# Replacement by replacement: a minibinder for a HemS/ChuX protein

The target is a haemin-degrading HemS/ChuX domain-containing protein from Rhodobacterales, and the sequence used here may be a single domain of it.

Target sequence: MTDTHQFNTLVRRRKMNRLGAYRVVGAPHARRLAVAASDALFHGVRDRVLAVMLFVGNMGCIQIHSGPVQVLTLAGPWLNVMDARFNLHLRADHVAEVWAVFKPTKRGEALSVEAFDAQGALIYQCFGMRADRGGDPDAWAQLVAGLPA

The site centres on the target's strand from Cys61 to Ser66, beside a nonpolar patch formed by Met53, Phe55 and Phe127. Several arginines lie around it.

The starting minibinder has 93 residues: SSDDDGVVVAETITVDGLKFRIQVTPVDEDDDREYSVEMRVLDEEENRYIVYLIDEDGEVVGTVVFIVDEDGNYEPDDETDIANFHITIYLLR

Predicted structure:
Amino acid sequence: MTDTHQFNTLVRRRKMNRLGAYRVVGAPHARRLAVAASDALFHGVRDRVLAVMLFVGNMGCIQIHSGPVQVLTLAGPWLNVMDARFNLHLRADHVAEVWAVFKPTKRGEALSVEAFDAQGALIYQCFGMRADRGGDPDAWAQLVAGLPA
Amino acid sequence: SSDDDGVVVAETITVDGLKFRIQVTPVDEDDDREYSVEMRVLDEEENRYIVYLIDEDGEVVGTVVFIVDEDGNYEPDDETDIANFHITIYLLR
Repeated sequence: MTDTHQFNTLVRRRKMNRLGAYRVVGAPHARRLAVAASDALFHGVRDRVLAVMLFVGNMGCIQIHSGPVQVLTLAGPWLNVMDARFNLHLRADHVAEVWAVFKPTKRGEALSVEAFDAQGALIYQCFGMRADRGGDPDAWAQLVAGLPA
Repeated sequence: SSDDDGVVVAETITVDGLKFRIQVTPVDEDDDREYSVEMRVLDEEENRYIVYLIDEDGEVVGTVVFIVDEDGNYEPDDETDIANFHITIYLLR
């Protein structure tokens, strides 16, 4: 059993704060990025035409977008996704930490980019799509590896 | 918005004493197929749930797996396997 498998169990069953767990685990399973990586992620996903799975949630609601991100605009502190079937309005100035996280799944290991606010609350998680679902895992990994740290 | 032109599923489902509103929109604007959803409890102790997205031929075309924690926050599960859809799941009272 690897530390990554135990990590997922601990987060779910021990009510461990997600960000705190990443800081304890550290490299190679969790790697801190620069705050600028959040904007670079969205622009990179658009520019490389990568299909992603994006999770955004709070108390009472979770939204899952699986597909491309095509239309980005900046308006003051806001980064906006303005796709026809996907609208997201992100306060970029609320992003305090960004992490690249390598997680085990039943289908192998998954790479996510996750953003947190100044209180350590999760803002979003973004995963690359699997090849058999129209994604490009190698291109996703290259994008994530190139994000500012 | 009040304009739901893209929404192909809007269902309220009660499982495990919780009431969920599920809305599904295909990302492909040309997708005019009919869809339905089914929802089950995967693990009662962990409050782990699955939503099956089913096409008009009765085939499962995607799944969304998530956990509702003790405070009512939703946590996605990385076993979610769905492509080219936008999905919203609301916890109702």

Its last strand pairs with the target's strand through backbone hydrogen bonds. Each round makes replacements in the parent sequence, meaning the leading design at that point, and is compared with it. Effects on binding are read from predicted complexes, so structures and outcomes alike are computed, not measured.

## Round 1: D78P

D78P leaves predicted affinity essentially unchanged. The binder's loop residue Asp78 rests against the target's Thr105. Proline keeps that contact, reaches Thr4 and Phe127, and makes a backbone hydrogen bond to Arg107. The additional contacts bring no clear benefit, and the replacement is not kept.

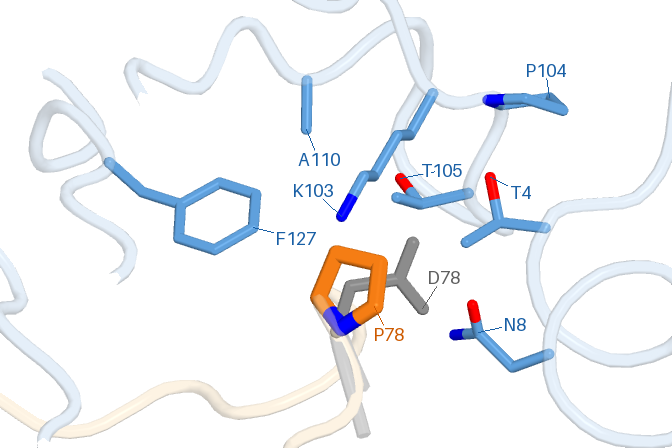
D78P, with the old side chain in gray, the new one in orange and target residues, including Thr4, Thr105 and Phe127, in blue. Only one of the repeated predictions is pictured each time, with dashes for its possible hydrogen bonds; only those that persist from model to model count as bonds in the text.

## Round 2: V61Y and D77M

With V61Y and D77M, the modelled interaction holds steady, and the parent sequence stays. Binder position 61 bonds to the target's Arg133 through its backbone, which tyrosine can do as well as valine. Neither residue at binder position 77 makes a lasting contact.

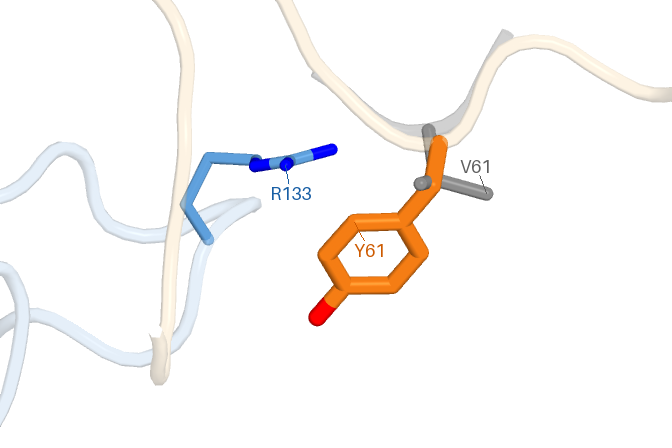
V61Y beside the target's Arg133.

## Round 3: V27F and Y74S

Predicted affinity decreases with V27F and Y74S, and both are dropped. The binder's Tyr74 lies across the target's Gly60, Cys61 and Ile62, while the much smaller serine reaches only Ile62. Phenylalanine at binder position 27 gains contact with the target's His65, Pro68 and Gln70. Losing the tyrosine ring may be the cost, though the pair is not separated.

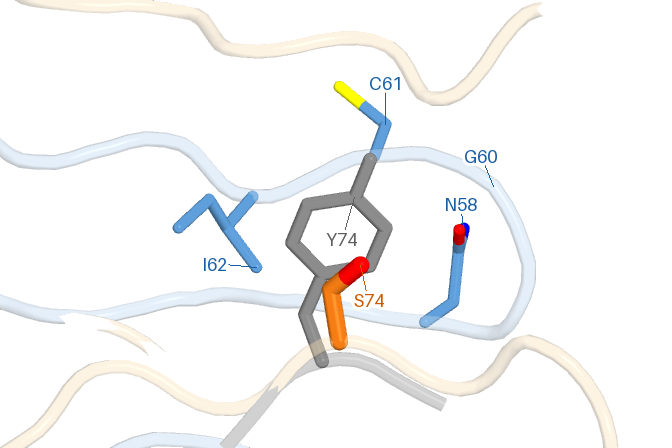
Y74S with the target's Asn58, Gly60, Cys61 and Ile62.

## Round 4: Y90L

Y90L makes no real difference to predicted affinity and is not adopted. Tyrosine and leucine both sit against the target's Cys61, suggesting that this binder strand position does not need an aromatic ring.

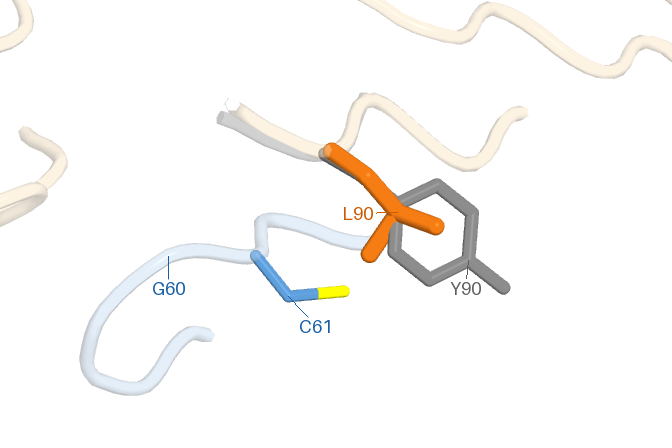
Y90L next to the target's Gly60 and Cys61.

## Round 5: I67F and I87K

The modelled interaction gets weaker with I67F and I87K, so the parent sequence stands. Binder position 67 still touches the target's Arg12, and position 87 still pairs with the backbone of the target's Ile64. The contacts do not explain the loss, although lysine generally suits a strand less well than isoleucine.

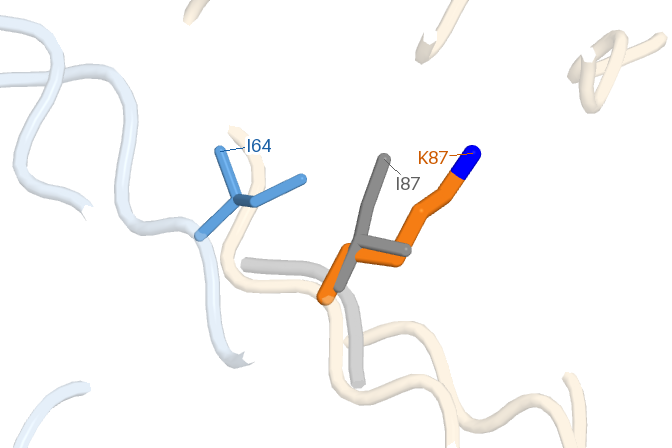
I87K opposite the target's Ile64.

## Round 6: E79I and T88R

E79I and T88R together decrease predicted affinity and are discarded. Isoleucine at binder position 79 makes fuller contact with the target's Lys106, and arginine at 88 reaches the target's Cys61 as well as Gln63. The pair also makes the binder more positive, which may be unfavorable beside so many basic target residues.

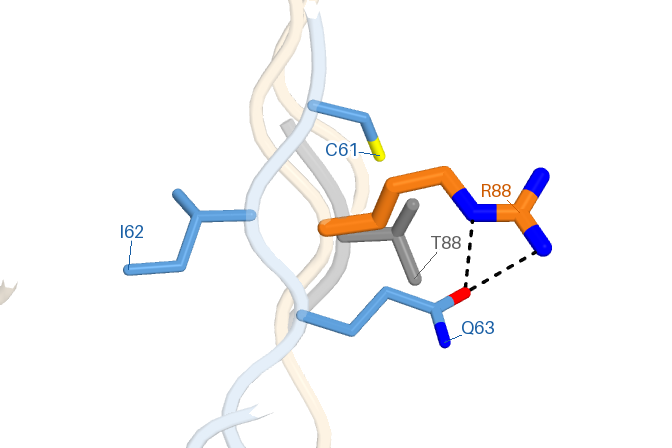
T88R with the target's Cys61, Ile62 and Gln63.

## Round 7: P76G

With P76G, the modelled interaction gets stronger, and this variant becomes the parent sequence. The binder's Pro76 leans on the target's Phe55 and Ile62. Glycine gives up those contacts but forms a backbone hydrogen bond to Gln125. Nearby, the binder's Tyr74 gains a backbone bond with the target's Asn58.

Proline is rigid and has no amide hydrogen to donate, so removing it plausibly lets this strand settle against the target.

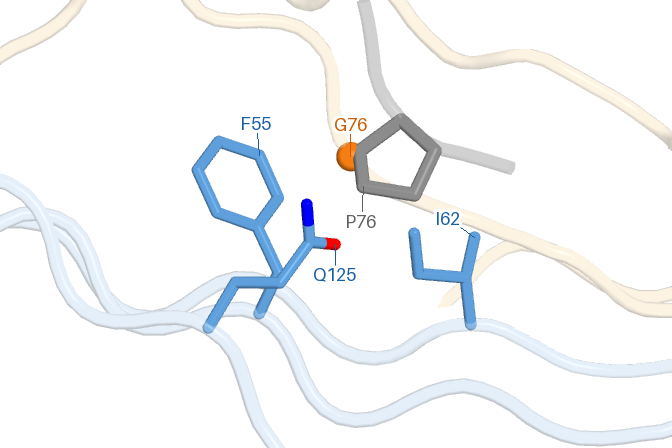
P76G with the target's Phe55, Ile62 and Gln125.

## Round 8: V27P

V27P decreases predicted affinity and is set aside. The binder's Val27 grazes the target's His65, Ser66, Pro68 and Arg85, whereas proline brushes only Arg85. The binder's His86 also loses a hydrogen bond to the target's His65. A second proline directly after the binder's Pro26 may constrain the loop awkwardly.

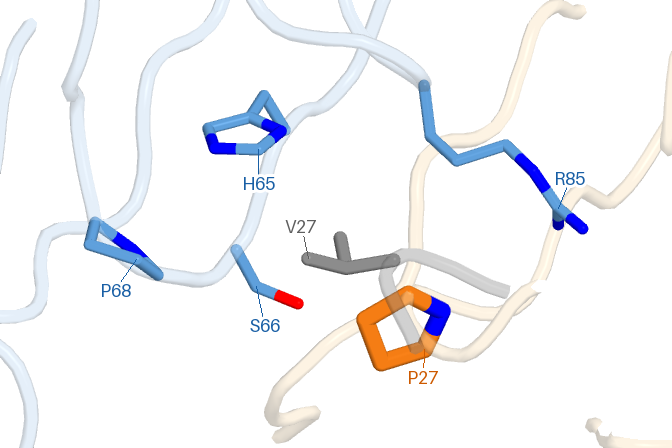
V27P near the target's His65, Ser66, Pro68 and Arg85.

## Round 9: E75R and G76L

Under E75R and G76L, the modelled interaction gets weaker, and neither is retained. The binder's Glu75 forms a salt bridge with the target's Arg18, and arginine turns this into a meeting of like charges. Leucine at binder position 76 keeps the bond to the target's Gln125 and reaches Met53, Phe55 and Phe127, but the binder's Tyr74 and Thr80 each lose a contact. Repulsion, crowding or both could be responsible.

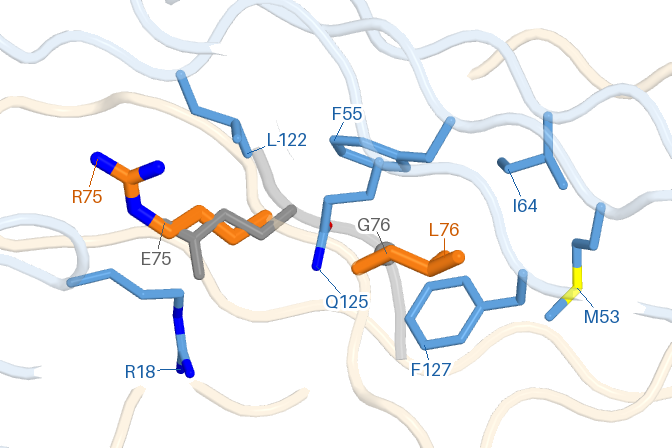
E75R and G76L among target residues including Arg18, Met53, Phe55, Gln125 and Phe127.

## Round 10: Y90F

Predicted affinity stays about level with Y90F, which is not kept. Phenylalanine meets the target's Cys61 just as tyrosine does. As with leucine earlier, the hydroxyl appears dispensable.

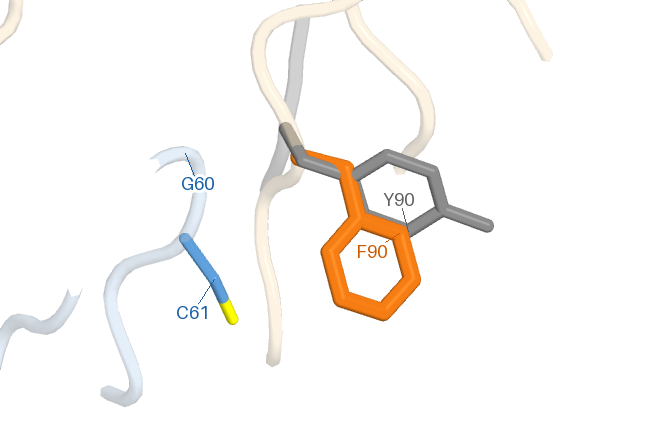
Y90F alongside the target's Gly60 and Cys61.

## Round 11: A83N

A83N sharply decreases predicted affinity and is rejected. The binder's Ala83 nestles against the target's Met129 and Arg133, and a larger, polar side chain may not fit there. This explanation is tentative, because the variant cannot be placed reliably on the target.

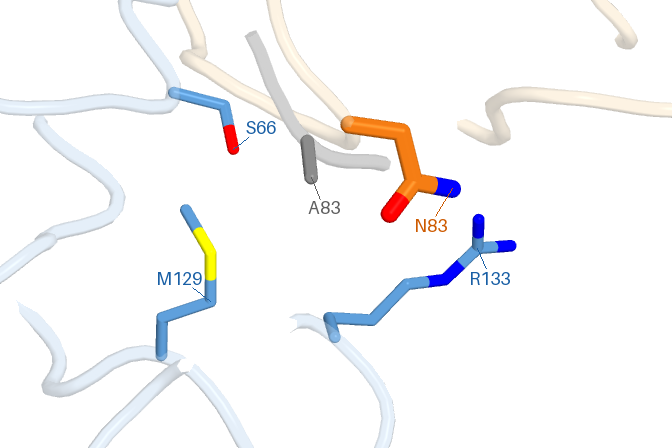
A83N laid onto the parent sequence's pose, with the target's Ser66, Met129 and Arg133.

## Round 12: G6D and V61L

Predicted affinity increases with G6D and V61L, and both enter the parent sequence. The binder's Gly6 only skims the target's Arg85, while aspartate lies against it and forms a salt bridge. Leucine at binder position 61 preserves the backbone bond to the target's Arg133, whose neighbor at this site, Arg107, trades one acidic binder partner for another, Glu79 for Asp81. The charge pair with Arg85 is an appealing explanation, but neither replacement is tested alone.

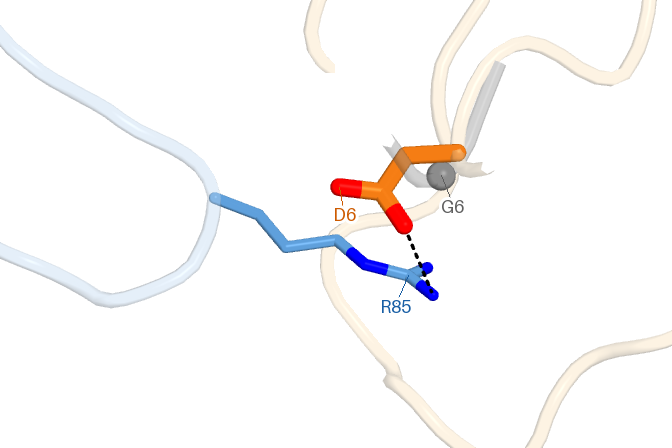
G6D facing the target's Arg85.

## Round 13: V64L and G76K

V64L and G76K make the modelled interaction much weaker, and the parent sequence remains. Leucine at binder position 64 touches the target's Ile64, as valine does. Lysine at binder position 76 loses the backbone bond to the target's Gln125 and brings a charged side chain to nonpolar Met53, Phe55 and Phe127. That mismatch is a likely contributor, although V64L may share the blame.

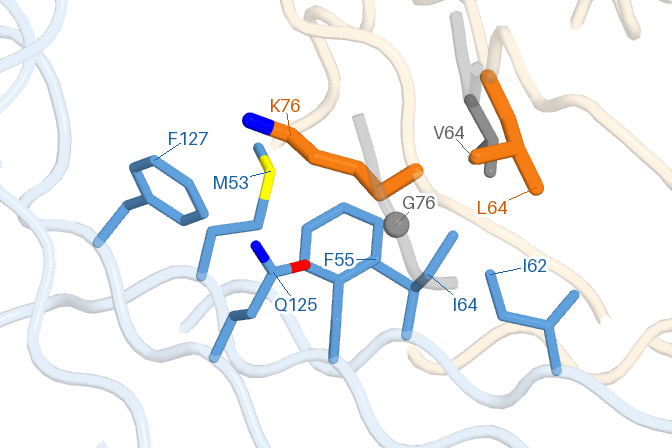
G76K and V64L with target residues including Met53, Phe55, Ile64, Gln125 and Phe127.

## Round 14: S2V

S2V has little effect on predicted affinity and is not carried forward. The binder's Ser2 has no consistent partner, and valine only brushes the target's Arg85 and Phe86. Such light contact near a chain end probably counts for little.

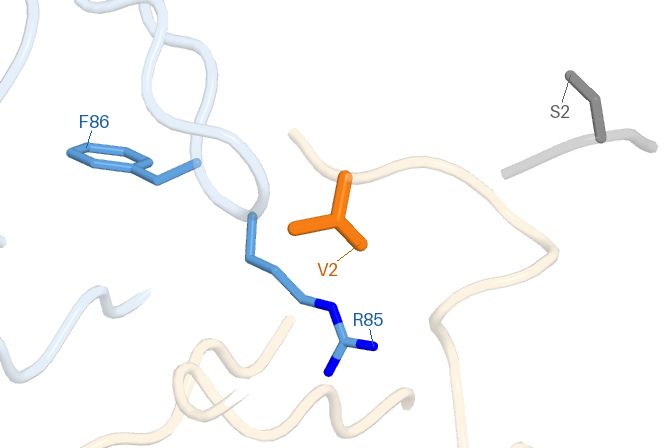
S2V near the target's Arg85 and Phe86, with the old binder laid onto the new pose.

## Round 15: D78P and H86T

The modelled interaction gets stronger with D78P and H86T, giving a new parent sequence. Proline at binder position 78 keeps aspartate's contacts with the target's Thr105 and Phe127 and adds Thr4 and Lys103. At binder position 86, histidine touches the target's Phe86, while threonine instead meets Gln63 and hydrogen bonds to His65 and the backbone of Arg85. The binder's Asp43 and Glu46 also gain hydrogen bonds to the target's His5.

D78P alone was neutral in the starting design, so the gain could come from threonine, from the pair, or from proline in its changed surroundings.

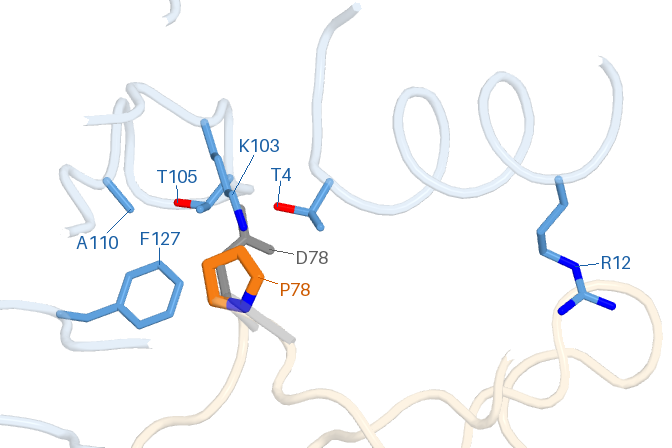
D78P with target residues including Thr4, Lys103, Thr105 and Phe127.

## Round 16: I82V

With I82V, predicted affinity hardly moves, and isoleucine stays. This binder loop position bonds to the target's Ser66 through its backbone, and the shorter side chain leaves that bond intact.

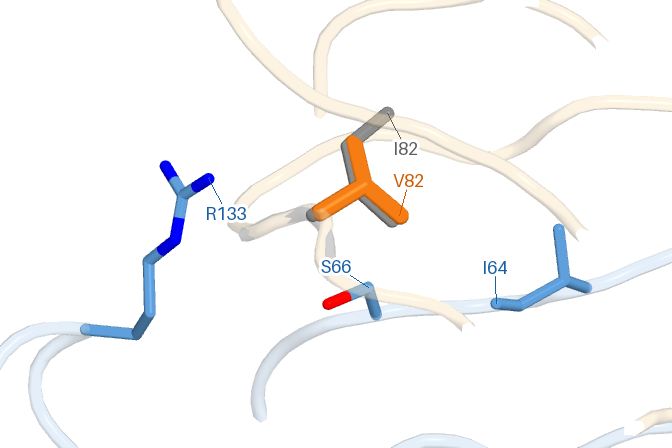
I82V with the target's Ile64, Ser66 and Arg133.

## Round 17: D71V and T88I

D71V and T88I leave the modelled interaction much as it was, and neither is kept. Binder position 71 only grazes the target's Met59 either way. At binder position 88, isoleucine exchanges threonine's hydrogen bond to the target's Gln63 for simple side-chain contact, apparently at little cost.

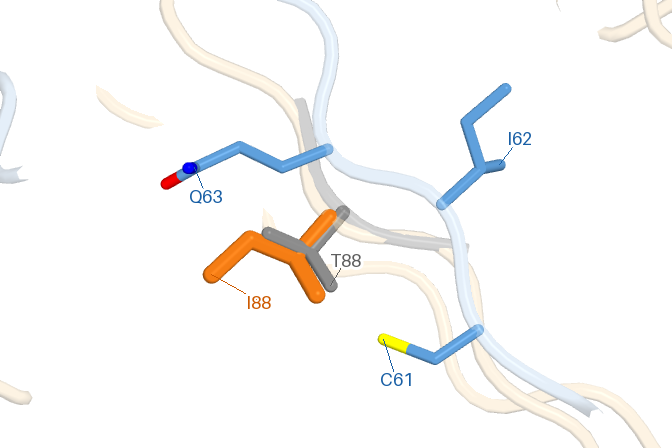
T88I beside the target's Cys61, Ile62 and Gln63.

## What this target wants from a binder

The best design overall carries G6D, V61L, P76G, D78P and H86T. Its predicted affinity is far higher than that of the starting design, and its interface is modelled with confidence.

Final sequence: SSDDDDVVVAETITVDGLKFRIQVTPVDEDDDREYSVEMRVLDEEENRYIVYLIDEDGEVLGTVVFIVDEDGNYEGDPETDIANFTITIYLLR

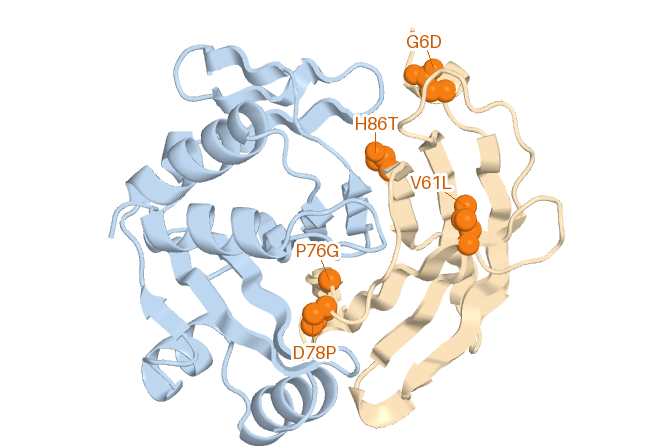
The final complex, with the target in pale blue, the binder in pale orange and side chains that differ from the start as orange spheres.

The predictions favor a binder whose residues 84 to 91 pair with the target's backbone from Ser66 back to Gly60. Within that binder strand, threonine at 86 offers hydrogen bonds, while position 90 accepts tyrosine, phenylalanine or leucine. On the neighboring binder strand, they favor glycine at 76, the only gain traced to a single replacement, and a broad side chain such as tyrosine at 74. In the loop between these strands, proline fits at 78, and alanine at 83 is strongly preferred to asparagine.

Around the edge, the models favor acidic binder residues facing the target's arginines: Asp6 with Arg85, Glu75 with Arg18, and Asp81 with Arg130 and Arg133. They argue against proline at binder positions 27 and 76. On the less certain evidence of paired replacements, they also argue against bulky side chains at 76 and added positive charge at 75, 76, 87 or 88.